# Side-chain swaps in a nanobody against a JAB domain protein

The target was a JAB domain-containing protein from Clostridium: MTYKYIKPFYVNFDKEILVAITLDSKNYVTSISIVSIGTINTLHTTPVEVFKTAIITNSISILLVHNHPSGDPTPSKTDIEETLRFVESGELLGIKLLDHIILGDNTFFSFKKNNII

The starting nanobody, numbered sequentially along its chain, was: QVQLVESGGGLVQAGGSLRLSCAASGRDFVTVISGWFRQAPGKERESVAAIYRDDSYTHYADSVKGRFTISRDNSKNTVYLQMNSLKPEDTAVYYCAAFVIRPGRAGELYNYWGQGTQVTVSS

The two are predicted to dock like this:
Amino acid sequence: MTYKYIKPFYVNFDKEILVAITLDSKNYVTSISIVSIGTINTLHTTPVEVFKTAIITNSISILLVHNHPSGDPTPSKTDIEETLRFVESGELLGIKLLDHIILGDNTFFSFKKNNII
Amino acid sequence: QVQLVESGGGLVQAGGSLRLSCAASGRDFVTVISGWFRQAPGKERESVAAIYRDDSYTHYADSVKGRFTISRDNSKNTVYLQMNSLKPEDTAVYYCAAFVIRPGRAGELYNYWGQGTQVTVSS
Repeated sequence: MTYKYIKPFYVNFDKEILVAITLDSKNYVTSISIVSIGTINTLHTTPVEVFKTAIITNSISILLVHNHPSGDPTPSKTDIEETLRFVESGELLGIKLLDHIILGDNTFFSFKKNNII
Repeated sequence: QVQLVESGGGLVQAGGSLRLSCAASGRDFVTVISGWFRQAPGKERESVAAIYRDDSYTHYADSVKGRFTISRDNSKNTVYLQMNSLKPEDTAVYYCAAFVIRPGRAGELYNYWGQGTQVTVSS
């Protein structure tokens, strides 16, 4: 339902950029931060880097957004493994990972919509 | 709903300058990424420049680095593209795009496009 409002036009960049969007209890955005900037296939991120802004802003949930410069939003094995690790970290911290969105050309992948999280 | 309206396109001589504006209107949205794209006749749409909301991180296509500058005015929800040292190869329809989130609707992410504005650079 929610995803029918996402117009699947892409923002195509030459680097993988991971953005964290932190939210309060009313789902208002409290911060938007670039967590990491990488090259294709080398985006490395720790739970500290993902969650620190949410902790500082007293947020209760987080959204992750990153792009694949190839234009193919299909998550890699590493993307899946890292995302599951962030879910576990969020549960421990009380800061829920609501979704992880991968942007591609005219398309996107939602971990939540695809039942991975 | 969010609406993006580009302005500032036109005809300019090679070596000249133009400034494009992209005004975002609507309620209850937060822009995550704003960007400019262009499409020349018979070619695929390509990214030109992007700007991220909170870190003010900017990105440019190699073909425009040093000549184009993206900026924004958060008070007006407007993104600008300053285009200097224009070349005939810059001739295209320029599109503004924004990737947004709407508060109160967790997990709803939207990608909006403007209608496009023509930029023509004559030799």

Every structure and binding effect described here is a computed prediction, not a measurement.

## Mutant 1: A50I/R53Y

In the binder's CDR2, Ala50 rested against target Phe13, and Arg53 grazed target Ile32. The mutant was inferior by the score to the starting design, which remained the reference. No reliable pose emerged. Isoleucine may have crowded Phe13, but the two swaps were not separated.

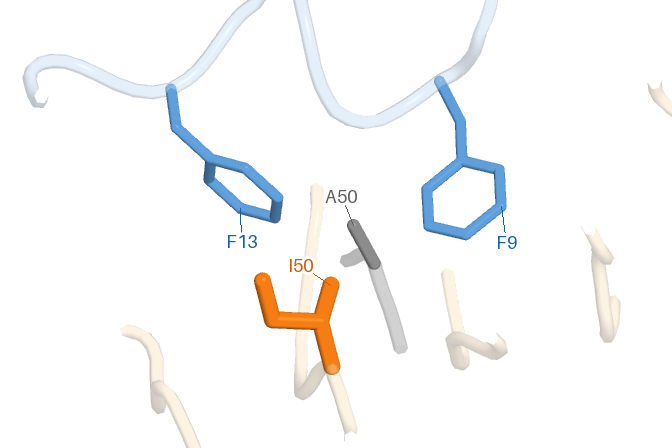
A50I beside target Phe9 and Phe13, with the old side chain gray, the new one orange and target residues blue. The close-ups each come from a single predicted structure, whose polar contacts are dashed; some don't hold up in repeat predictions, and the text doesn't count them.

## Mutant 2: D54K/Y110L

Binder Asp54, in CDR2, contacted target Ile32 and hydrogen-bonded to its backbone, while CDR3's Tyr110 touched target Ile6. This pair scored as inferior to the reference. The complex could not be modelled with confidence, leaving the cause unclear.

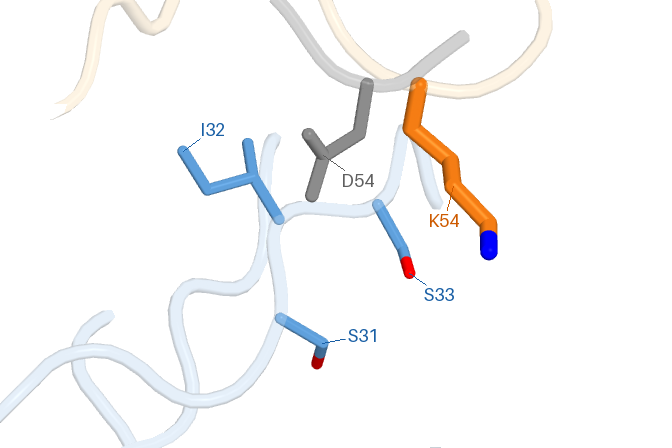
D54K near target Ser31, Ile32 and Ser33.

## Mutant 3: D54A

Here binder Asp54, with its hydrogen bond to target Ile32, was swapped alone. By the score the mutant was far superior, and it became the reference. Ala54 nestled against target Ile32, Ser33 and Ile34. A methyl group probably suited this largely nonpolar strand better than a carboxylate, which is costly to strip of water.

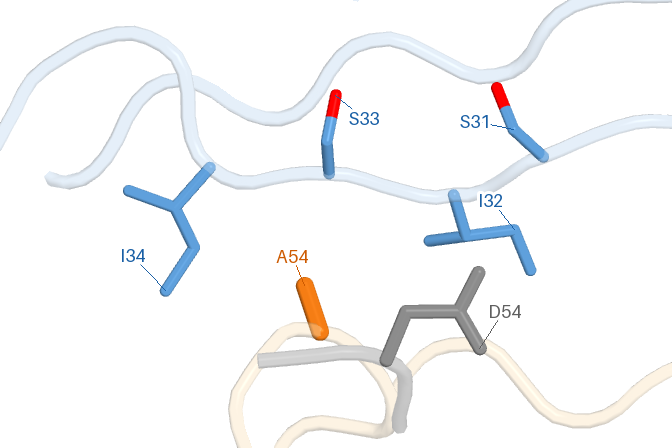
D54A with target Ser31 through Ile34.

## Mutant 4: I101R

Ile101, in the binder's CDR3, lay against target Val29 and Leu63. Arginine there proved far inferior by the score and gave no dependable pose. A long, charged side chain was probably hard to accommodate among these aliphatic residues.

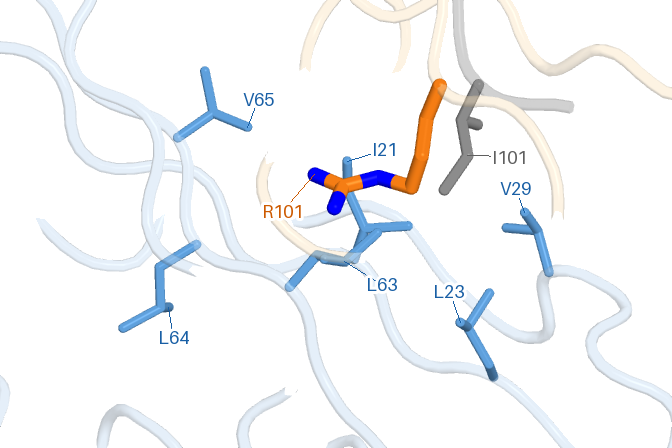
I101R, overlaid on the earlier design's pose, among target Ile21, Val29, Leu63 and Val65.

## Mutant 5: S34Y/L109I

Binder Ser34, in CDR1, had no lasting target contact, and CDR3's Leu109 touched target Ile101. The score rated the mutant inferior. Tyr34 found no steady partner, while Ile109 added target Tyr3. Binder Ala54 and Tyr57 both lost target Ile34, which may have outweighed the gains.

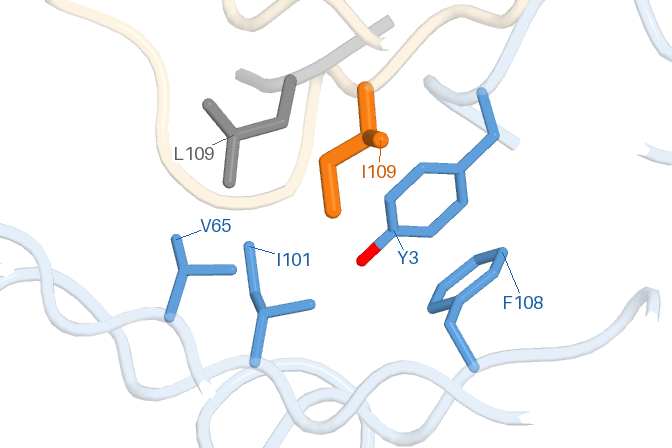
L109I near target Tyr3, Val65 and Ile101.

## Mutant 6: Y52F/Y110F

The binder's Tyr52, in CDR2, sat against target Phe13, Ile17 and Val19, and its Tyr110 now touched target Tyr5. Removing both hydroxyls gave an inferior score. Phe52 kept the same partners, but Phe110 held none steadily. That loss may have mattered, although the contacts did not settle which swap was responsible.

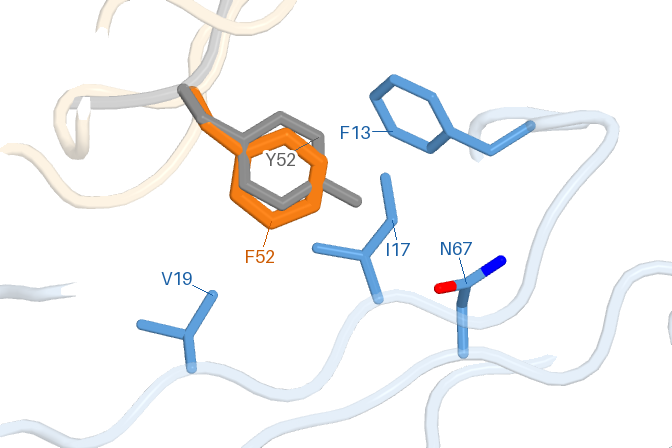
Y52F with target Phe13, Ile17, Val19 and Asn67.

## Mutant 7: Y52L

This swap replaced the binder ring that met target Phe13, Ile17 and Val19 with an aliphatic side chain. It was inferior by the score. Leu52 kept Val19 and reached target Ile34, but lost Phe13 and Ile17. Leucine apparently covered this patch less well than tyrosine.

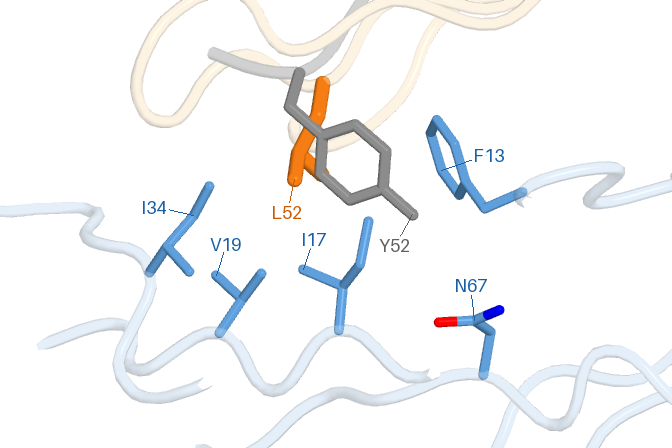
Y52L among target Phe13, Ile17, Val19 and Ile34.

## Mutant 8: I101V/N111A

In CDR3, binder Ile101 touched target Val29 and Leu63. Binder Asn111 hydrogen-bonded to the backbone of target Tyr5 and Lys7 and lay along Lys7, Pro8 and Phe9. Superior by the score, this mutant became the reference. Val101 met target Ile21 and Val29, whereas Ala111 only brushed the loop. Valine may have fitted better, or the hydrogen bonds may have barely repaid the cost of burying asparagine.

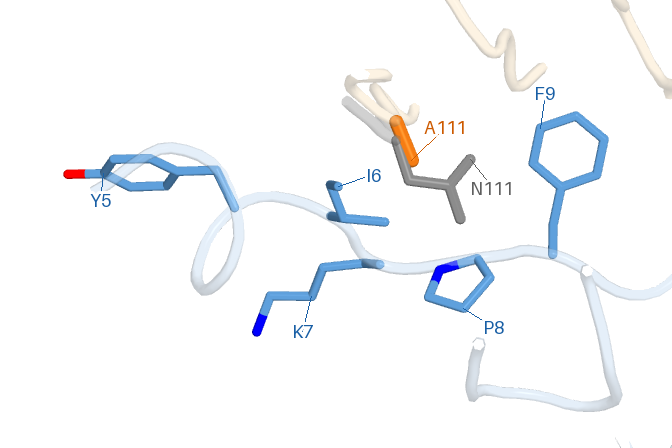
N111A beside target Tyr5 through Phe9.

## Mutant 9: A54S

Binder Ala54 had been seated against target Ile32, Ser33 and Ile34. Adding a hydroxyl made the design far inferior by the score. Ser54 made no persistent target contact. Together with the aspartate comparison, this suggested that the site preferred a nonpolar group, and that small size alone was not enough.

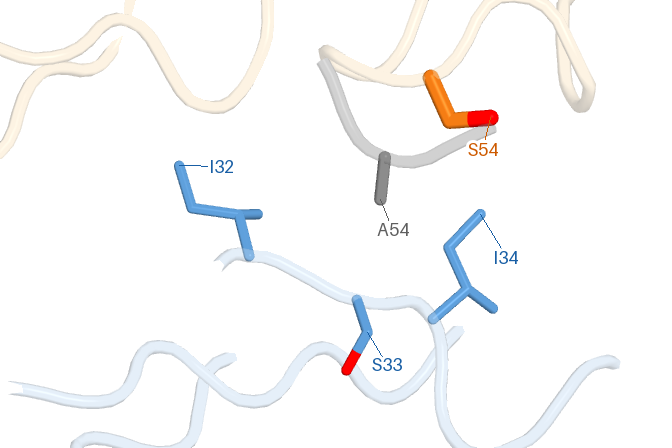
A54S next to target Ile32, Ser33 and Ile34.

## Mutant 10: H59L/F99L

Binder His59, in CDR2, touched target Asn12 and Phe13 and hydrogen-bonded to the Asn12 backbone. CDR3's Phe99 contacted target Pro8, Phe9 and Leu103. The double swap earned a superior score and was carried forward. Leu59 met target Phe13, Lys15 and Ile17, and Leu99 met target Tyr3 and Phe9. Binder Leu109 also gained a backbone hydrogen bond to target Thr2. Better nonpolar packing was a plausible reason, though neither swap could be credited alone.

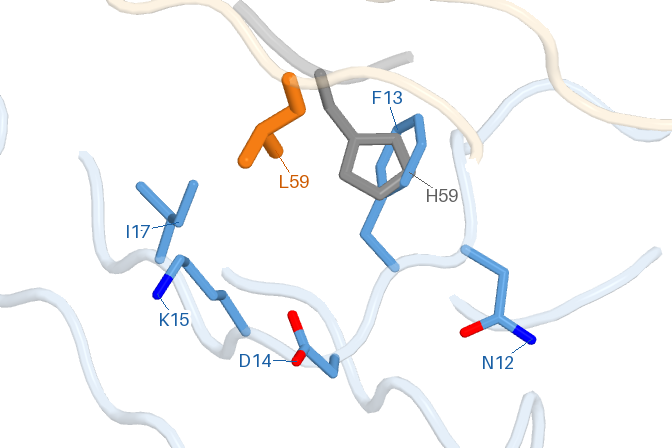
H59L near target Asn12, Phe13, Lys15 and Ile17.

## Mutant 11: A106D/Y110A

In the binder's CDR3, Ala106 skimmed target Leu23, Asn27 and Leu98, while Tyr110 leaned on target Lys4. The result was superior by the score and took over as the reference. Asp106 only grazed target Thr2, and Ala110 target Ile6. However, binder Gly104 gained hydrogen bonds to target Lys26 and Asn27, while Leu109 lost its bond to Thr2. The benefit may have come indirectly, from a resettling of CDR3.

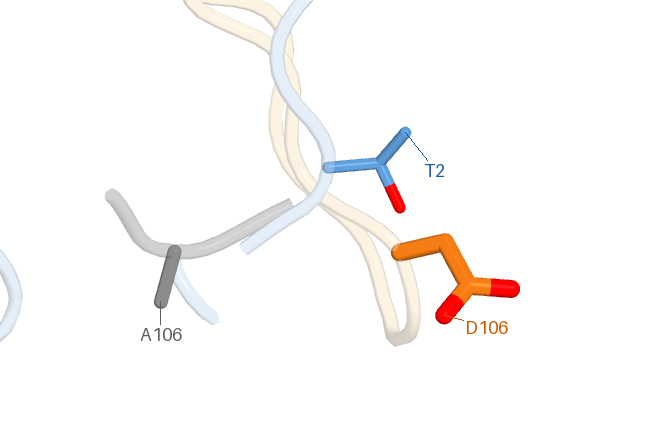
A106D near target Thr2, with the old binder overlaid on the new pose.

## Mutant 12: E108H/A111E

Also in CDR3, binder Glu108 lightly touched target Lys4, and Ala111 by now rested on target Lys7 and Phe9. The score found this mutant inferior. His108 reached target Met1, and Glu111 moved to target Ile6. Binder Gly104 and Gly107 lost their backbone hydrogen bonds to target Lys26 and Thr2, respectively, suggesting a less secure loop.

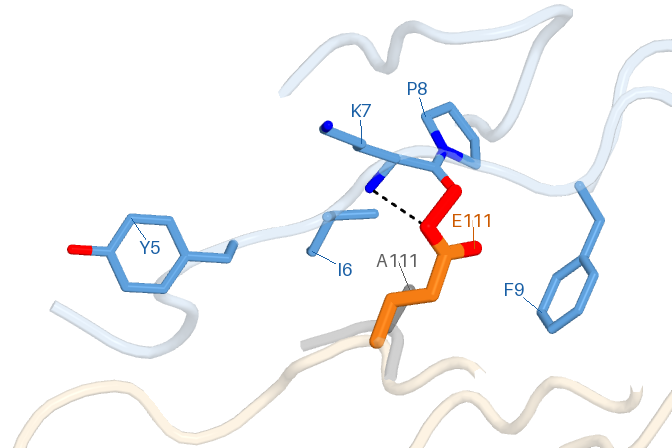
A111E alongside target Tyr5 through Phe9.

## Mutant 13: A97E/L99I

Binder Ala97 and Leu99, early in CDR3, both contacted target Phe9. The mutant was about level by the score, so the reference stood. Glu97 still touched Phe9, Ile99 shifted to target Leu103, and CDR3 gained hydrogen bonds to target Met1 and Thr2. Either both swaps were tolerated or their effects cancelled.

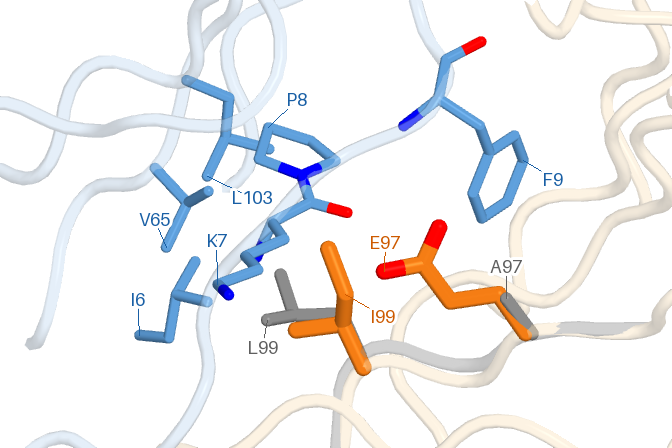
L99I and A97E near target Pro8, Phe9 and Leu103.

## Mutant 14: V32M/L109Q

Binder Val32, in CDR1, lay on target Ile21 and Ile32. Binder Leu109 loosely bordered several target residues, including Ile21, Val65 and Ile101. By the score, the pair was far inferior. Met32 added target Val65 and Gln109 made only glancing contacts. The pose moved, parting binder Ser47 and Ala50 from target Phe13, and Phe37 from target Tyr10. Extra length at 32 or an amide in nonpolar surroundings could have been responsible.

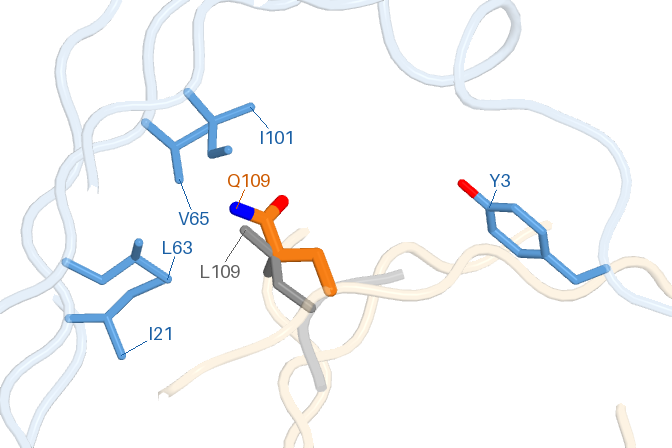
L109Q among target Tyr3, Ile21, Leu63, Val65 and Ile101.

## Mutant 15: Y57K/A111K

The binder's Tyr57, in CDR2, covered target Ile17, Ile34 and Ile37, and its Ala111 met target Lys7 and Phe9. The two lysines scored as far inferior. Lys57 kept only Ile34, hydrogen-bonding to its backbone, and Lys111 kept only Phe9. The binder shifted, losing CDR1 contacts with target Ile21 and Val29. One hydrogen bond probably could not replace the ring's coverage, and Lys111 may also have been repelled by Lys7.

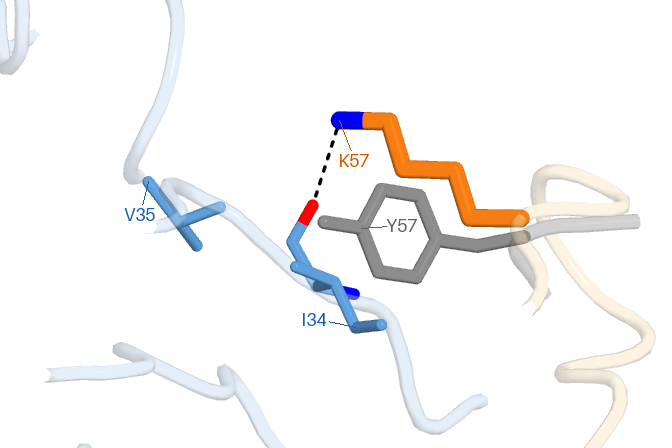
Y57K near target Ile34 and Val35, with the old binder overlaid on the new pose.

## Mutant 16: L99K

Binder Leu99 rested against target Phe9. Lysine in its place was far inferior by the score. Lys99 touched target Phe9 and Leu103, but the pose changed, and the glycines of CDR3 lost their backbone bonds to target Lys26 and Thr2. Since phenylalanine, leucine and isoleucine had all been accommodated here, burying a positive charge was the likely problem.

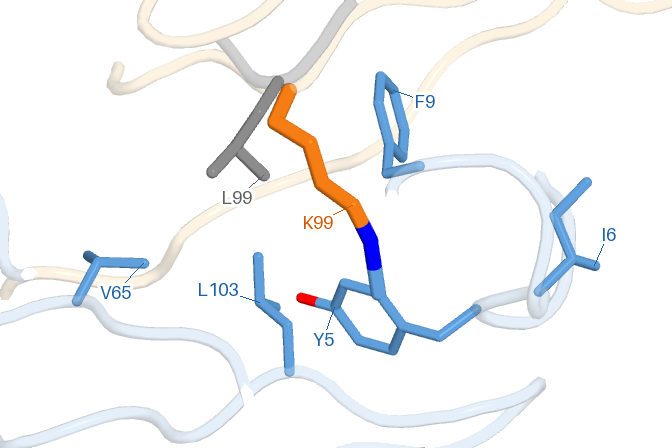
L99K with target Ile6, Phe9, Val65 and Leu103.

## What this target wants from a binder

Mutant 11 was the best design overall, carrying D54A/H59L/F99L/I101V/A106D/Y110A/N111A. It was far superior to the start by the score, and its interface was predicted with confidence.

Its sequence was: QVQLVESGGGLVQAGGSLRLSCAASGRDFVTVISGWFRQAPGKERESVAAIYRADSYTLYADSVKGRFTISRDNSKNTVYLQMNSLKPEDTAVYYCAALVVRPGRDGELAAYWGQGTQVTVSS

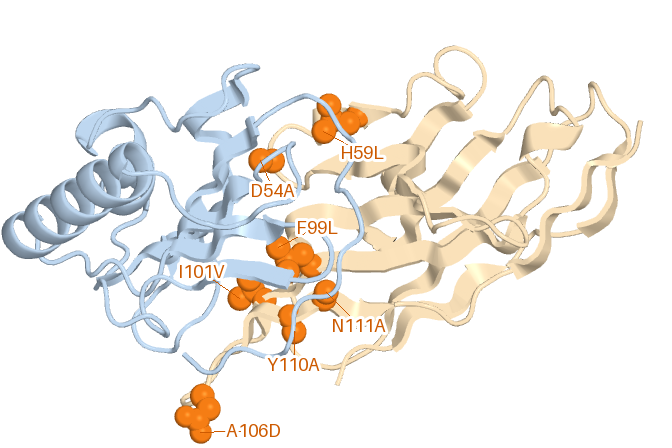
The final complex, with the target pale blue, the binder pale orange and side chains that differ from the start as orange spheres.

The predictions favored a mostly nonpolar interface. In CDR2, they favored alanine at 54 against target Ile32 to Ile34, the clearest single gain, and tyrosine at 52 over target Ile17 and Val19. Binder Tyr57 and Leu59 extended that cover to target Ile37 and Phe13, though both were tested only in pairs.

In CDR3, they favored a nonpolar residue at 99 beside target Phe9, which the framework's Phe37 and Trp113 also contacted, and a compact aliphatic one at 101 against target Ile21 and Val29. Alanines at 110 and 111 arrived in favorable pairs, and Gly104 and Gly107 held the loop through backbone hydrogen bonds.

The predictions argued against aspartate or serine at 54, leucine at 52, and positive charge at 99 or 101. Less certainly, they disfavored bulk at 32 or 50, glutamine at 109, and charge at 57 or 111.